Designing a minibinder against a MarR family regulator

The target is a DNA-binding MarR family transcriptional regulator from Actinomycetes.

Target sequence: MTSSHRRGPRTADVSSAVESAAEVLTALWDRTQQTSRTRVSPSQMQALAIVERHGQINLNGLAAELDAIPSSASRLCDRLQAAGLLTRAASVHNRREVMLALTRDGRALLAEIGRNRHQALARILADMSPDGREALLTGLSEFNDAVRSAGADEPWEQHA

Starting binder: GGDDEDEERDAELRYLLDLLVKFAPLSNEISLYLFRFIARDFGLTRDQKRRLFYARQDYHFADADDPEEVERAARDLRRVADEVVEEQKARR

Computed backbone of the complex, before any changes:
Amino acid sequence: MTSSHRRGPRTADVSSAVESAAEVLTALWDRTQQTSRTRVSPSQMQALAIVERHGQINLNGLAAELDAIPSSASRLCDRLQAAGLLTRAASVHNRREVMLALTRDGRALLAEIGRNRHQALARILADMSPDGREALLTGLSEFNDAVRSAGADEPWEQHA
Amino acid sequence: GGDDEDEERDAELRYLLDLLVKFAPLSNEISLYLFRFIARDFGLTRDQKRRLFYARQDYHFADADDPEEVERAARDLRRVADEVVEEQKARR
Repeated sequence: MTSSHRRGPRTADVSSAVESAAEVLTALWDRTQQTSRTRVSPSQMQALAIVERHGQINLNGLAAELDAIPSSASRLCDRLQAAGLLTRAASVHNRREVMLALTRDGRALLAEIGRNRHQALARILADMSPDGREALLTGLSEFNDAVRSAGADEPWEQHA
Repeated sequence: GGDDEDEERDAELRYLLDLLVKFAPLSNEISLYLFRFIARDFGLTRDQKRRLFYARQDYHFADADDPEEVERAARDLRRVADEVVEEQKARR
């Protein structure tokens, strides 16, 4: 007898649902990347997206956006540059500053992955009711806000 | 009583650390949130926080094209998680 109005689902039930959805999304992403010429890890994808959003960003800025320590960000950039997806260039405003930017291949790959992921989701979202999609959007927005509101507790977390 | 509450806390800590391990390679934001929640809610020591944070970093940012590095980073994070659980039990 769960007659109680408006109490909402228990946190444990919601956590289980989120975990299940994450597994579904992971499987979908794996399938979309099997048709791509270049595989990228989640951390590589995040880095490419951050650089694209800024147009140009230096290594310290990228590390901060990634919440990564500088050495991890540097290694990630080295791998992306070796793959031809990222390049380094002097800043227009400060020639001593090295800026990171996407190559044409990097922008194309990010766009391809985005299209493939959107297409993989489109069928599922179309099978949802409009109210269901609205609720999902609201819930995801609140979830993401909560995740991003958590602050660092230690200085070394800030060196990301 | 008290033993039941301790067992529930240990199970909760294990569950959250299992989620942290699962999400570490998938999402930087979620795994960081889990780390910060665990550190605060269970009162982790500075040393426990440092070990857990760096192991999570190593796993999330491991080179996906190097399966040996990925597997090593995953094992390291699981080992640190196990150590944290046992250390927390010993503090009670």

All structures and outcomes here are computed predictions, not measurements.

Q: How does K22H+P25Y+R40H alter the way the binder recognises the target?

A: Predicted recognition is essentially unchanged. In the binder's first helix, His22 loses lysine's salt bridges to target Glu19 and Glu23, while Tyr25 rests against target Pro42, which proline only grazed. In the second helix, His40 loses arginine's pairing with target Asp153. New packing may offset the lost charge pairs. The starting design remains the parent.

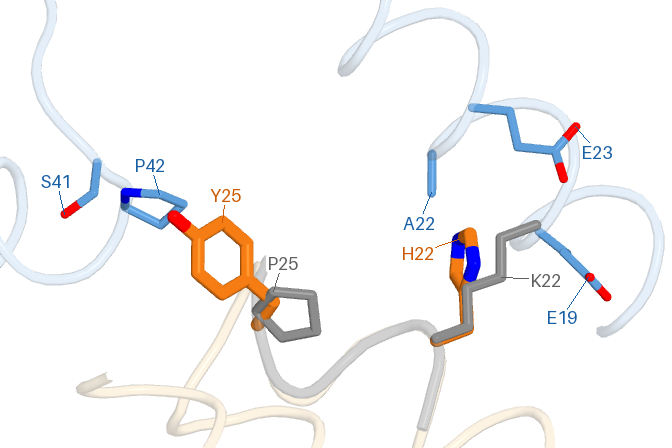
K22H and P25Y near target Glu19, Glu23 and Pro42, with old side chains gray, new ones orange and target residues blue. The close-ups each come from a single predicted structure, whose polar contacts are dashed; the text goes by what most predictions agree on, which may be fewer bonds.

Q: How would you characterise the binding outcome of L26M?

A: Predicted binding is about the same. The first-helix leucine only brushes target Thr26 and Pro42, and the flexible methionine settles against target Ala22 instead. The substitution is not kept.

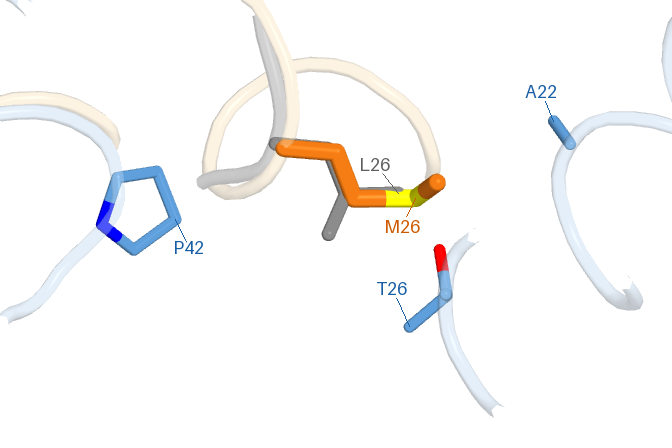
L26M with target Ala22, Thr26 and Pro42.

Q: If E69W were built, would it bind better than the parent?

A: Probably not; it is predicted to fall short. Glu69, in the binder's fourth helix, forms a salt bridge with target Arg75, which bulky, neutral tryptophan cannot do. That loss may matter, but the new complex is too uncertain to show why.

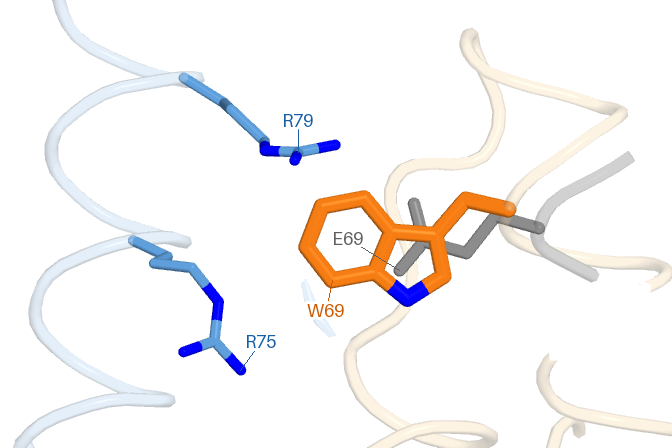
E69W with target Arg75 and Arg79.

Q: What does I30A+L32I do to recognition?

A: Predicted recognition stays about level, so the parent stands. In the binder's second helix, Ala30 is too short to keep isoleucine's contact with target Phe143, while Ile32 lies against target Asp67 as leucine did. Binder Glu29, Tyr54 and Gln57 lose contacts, but the first helix gains packing on target Ser15 and Glu19, perhaps compensating.

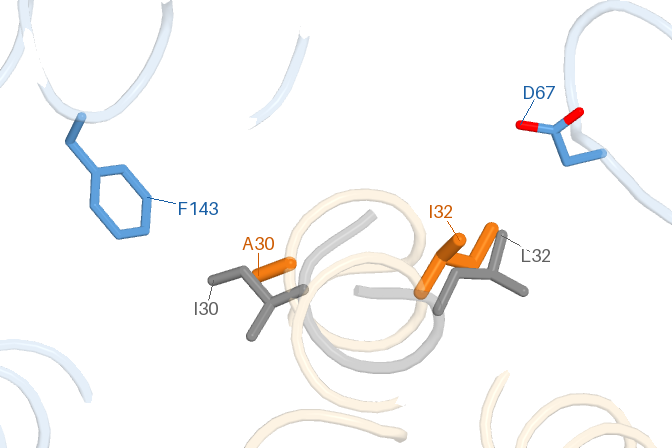
L32I and I30A with target Asp67 and Phe143.

Q: What binding outcome follows from L32E+K49Y+F61Y?

A: Predicted binding is severely impaired, and the binder cannot be placed reliably. Glu32 puts a negative charge where leucine touched target Asp67. In the third helix, Tyr49 cannot keep lysine's salt bridge to target Glu154, and Tyr61 adds a hydroxyl to a ring nestled among target Ser43, Leu66, Ala68, Ser72 and Leu76. Any of these could contribute.

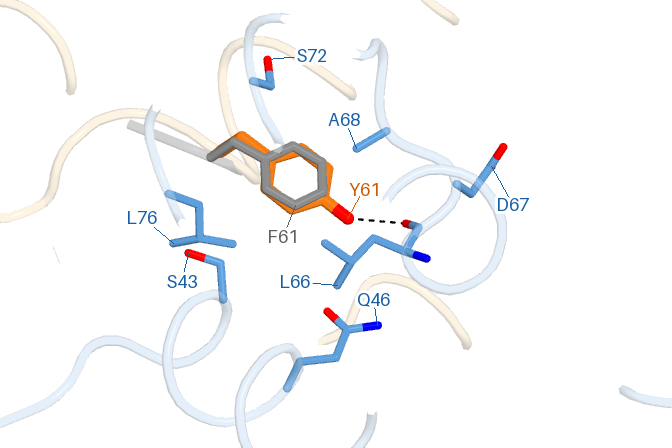
F61Y with target Ser43, Leu66, Ala68, Ser72 and Leu76.

Q: Would R36M beat the parent at binding?

A: Probably not; the prediction is worse, with no dependable structure. Arg36, in the binder's second helix, lies along target Gly151 and Ala152, hydrogen-bonds to the Gly151 backbone and pairs with target Glu157. Methionine offers length without the charge or hydrogen-bond donors, suggesting that arginine's polar tip matters.

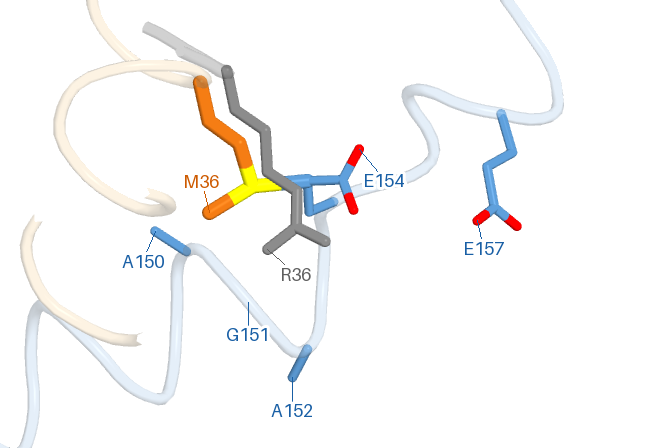
R36M with target Gly151, Ala152 and Glu157.

Q: How does L19E+L26F+E29N affect recognition?

A: Predicted recognition worsens, and the binding arrangement becomes uncertain. Binder Leu19 lightly touches target Glu19, so a glutamate here could be repelled. Phe26 adds bulk near target Thr26 and Pro42, and neutral Asn29 cannot keep glutamate's salt bridge to target Arg148. Their effects cannot be separated.

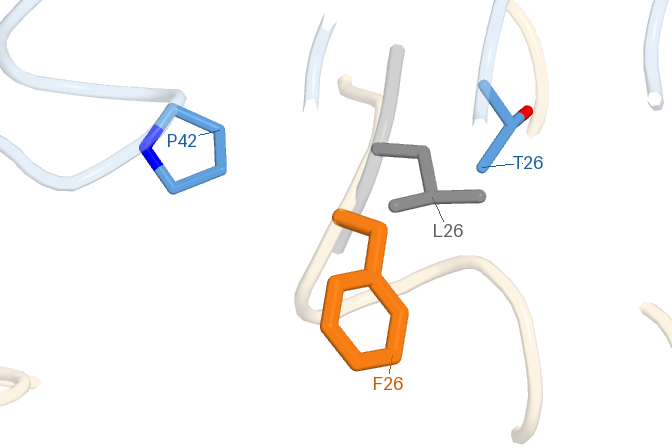
L26F with target Thr26 and Pro42.

Q: How would you describe binding after E29D+L32V?

A: Predicted binding is impaired. Both second-helix side chains become shorter, so Asp29 may struggle to reach target Arg148, and Val32 to reach target Asp67. Both also favor helices less than the residues they replace. Without a trustworthy model, these remain possibilities.

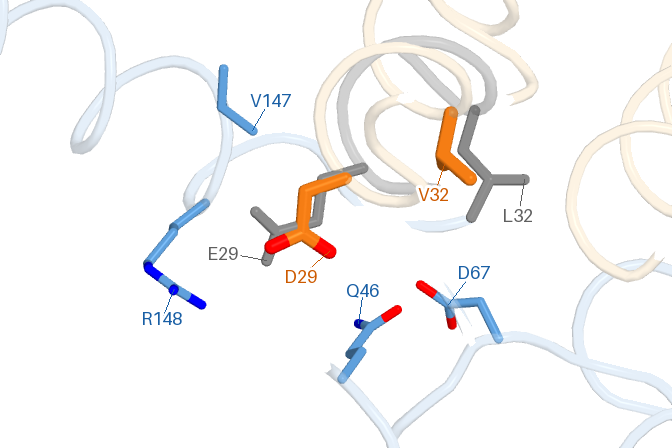
E29D and L32V with target Asp67 and Arg148.

Q: Assuming N28A+R46H+Y54I were made, would it outperform the parent?

A: Probably not; it is expected to bind less well, and its placement is unresolved. Binder Ala28 cannot make asparagine's hydrogen bond to the backbone of target Leu66. In the third helix, His46 replaces an arginine that skims target Glu154, and Ile54 removes a ring resting on target Ile69. No single loss can be blamed.

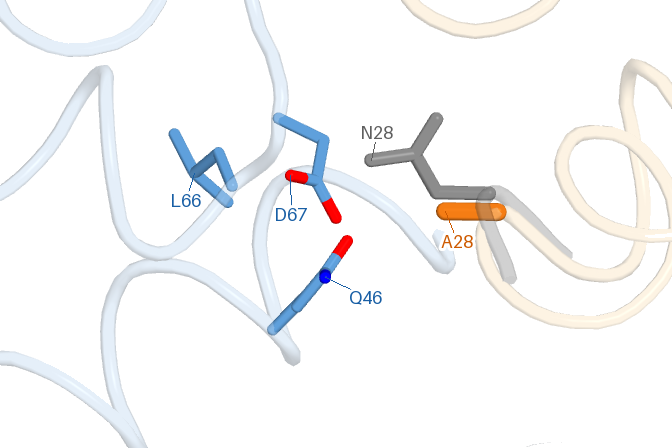
N28A with target Gln46, Leu66 and Asp67.

Q: How does L26Q+R36V change recognition?

A: Predicted recognition worsens, with no reliable docking. Binder Gln26 makes a marginal contact position polar, while short, nonpolar Val36 cannot reproduce arginine's bonds to target Gly151 and Glu157. This fits the R36M result, though Gln26 may contribute.

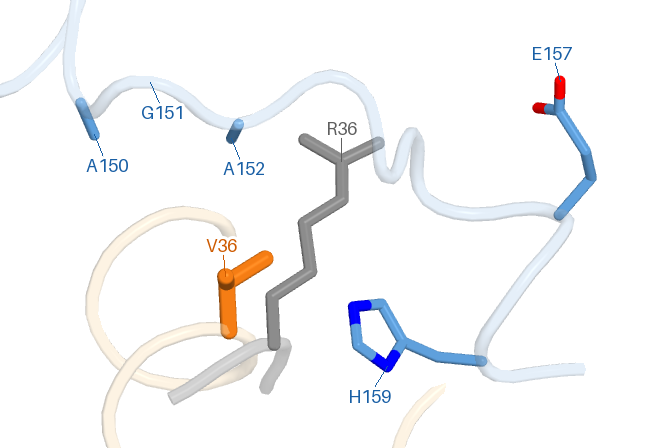
R36V with target Gly151, Ala152 and Glu157.

Q: What is the binding outcome of F53W+Q57N?

A: Predicted binding is greatly improved, and this design becomes the parent. In the binder's third helix, Trp53 keeps phenylalanine's contact with target Trp156 but trades Glu157 for Ile69. Gln57 touched target Ala68 and bonded to the Asp67 backbone; the shorter Asn57 sits against target Ile69 and hydrogen-bonds to its backbone and to Ser72. The shorter amide seems well matched to this loop and helix, though the substitutions share the credit. Binder Asn28 also gains a hydrogen bond to target Gln46.

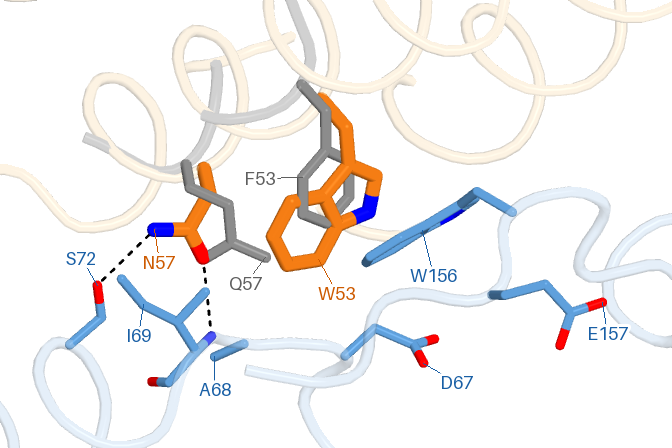
Q57N and F53W with target Asp67, Ile69, Ser72 and Trp156.

Q: Would D18N+I30L+W53F bind better than this parent?

A: Most likely yes, by the prediction, and it is carried forward. Neither aspartate nor asparagine at binder position 18 makes a steady contact, and Leu30 touches target Phe143 more lightly than isoleucine did. Phe53 leaves target Ile69 and again spans Trp156 and Glu157. Binder Arg36 and Lys49 regain salt bridges to target Glu157 and Glu154, which may explain the gain. Tryptophan thus seems dispensable, hinting that Asn57 drove the previous improvement.

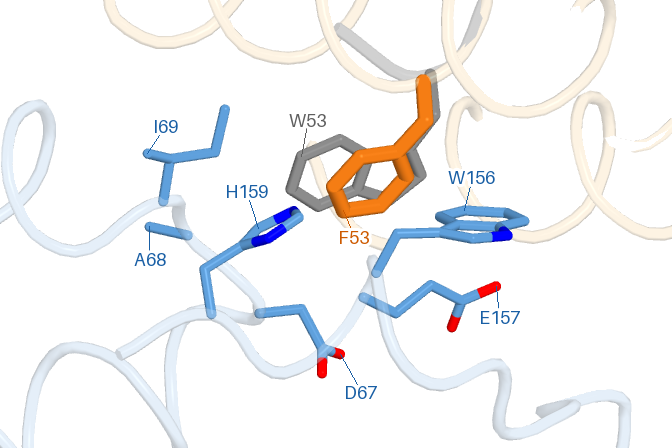
W53F with target Ile69, Trp156 and Glu157.

Q: How does H60F alter recognition?

A: Predicted recognition improves, giving a new parent. In the binder's third helix, histidine only grazes target Ser43 and Gln46, whereas phenylalanine packs against Pro42 and Ser43. Aromatic faces sit well on proline rings, which plausibly explains the benefit of this lone substitution.

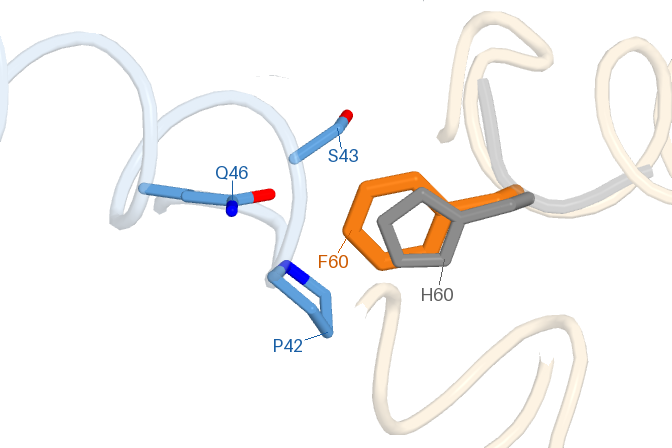
H60F with target Pro42, Ser43 and Gln46.

Q: How would you characterise binding with N57D+F60R?

A: Predicted binding is badly impaired. Binder Asp57 still touches target Ile69 and bonds to Ser72, but loses the Ile69 backbone hydrogen bond, perhaps because it lacks asparagine's donor. Arg60 gives up ring packing on target Pro42 and Ser43 for hydrogen bonds to Ser43 and the Leu66 and Asp67 backbone. Binder Asn28 also lets go of target Gln46. The new polar contacts apparently do not repay these losses.

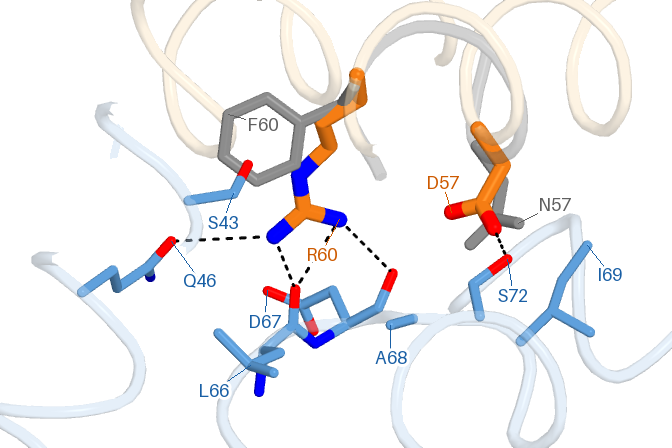
F60R and N57D with target Ser43, Leu66, Asp67, Ile69 and Ser72.

Q: If R36P+F61Y were built, would it beat the parent?

A: Probably not; it is predicted to fall far short. Binder Pro36 loses arginine's hold on target Gly151, Ala152 and Glu157, merely brushes Ala150, and may distort its own helix. Tyr61 keeps most of phenylalanine's contacts, exchanging packing on target Leu66 for a hydrogen bond to that residue's backbone. Binder Glu29 and Lys49 lose their salt bridges. Proline is the likelier culprit, but tyrosine is never tested alone.

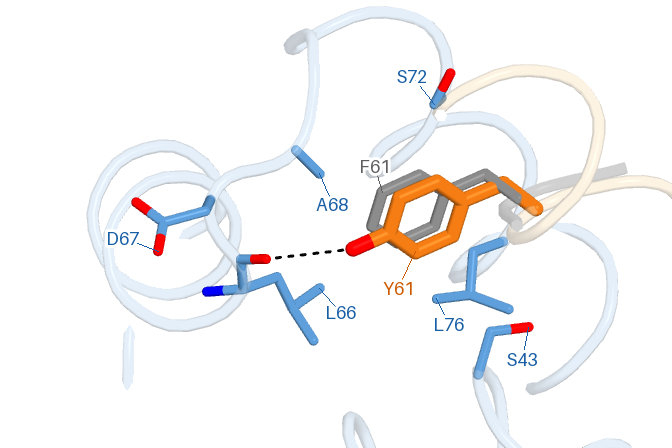
F61Y with target Ser43, Leu66, Ala68, Ser72 and Leu76.

The best design carries D18N+I30L+Q57N+H60F and is predicted to bind far better than the start, with a confidently modelled interface.

Final binder: GGDDEDEERDAELRYLLNLLVKFAPLSNELSLYLFRFIARDFGLTRDQKRRLFYARNDYFFADADDPEEVERAARDLRRVADEVVEEQKARR

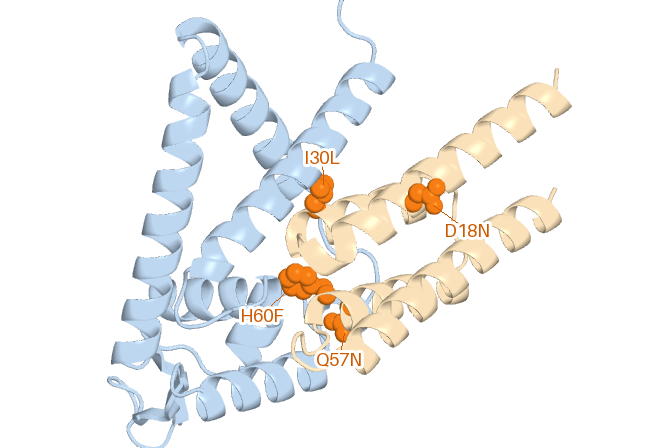
The final complex, with the target pale blue, the binder pale orange and side chains that differ from the start as orange spheres.

The predictions favor a third helix offering a short, neutral amide at binder position 57 to target Ile69 and Ser72, and phenylalanine at 60 to target Pro42 and Ser43. The best design also keeps Phe61 against target Leu66 and Leu76, and Phe53 on target Trp156. In the second helix, they favor Arg36, whose length and charge suit the target's Gly151 backbone and Glu157. Binder Asn28 adds hydrogen bonds to target Gln46 and Leu66, while Glu29 and Lys49 pair with target Arg148 and Glu154.

The predictions argue against nonpolar replacements for binder Arg36 and against tryptophan at 69. Charges at 57 and 60, an acid at 32 and tyrosine at 61 also merit caution, though each fares badly only in combination. Positions 22, 25, 30 and 40 appear more forgiving.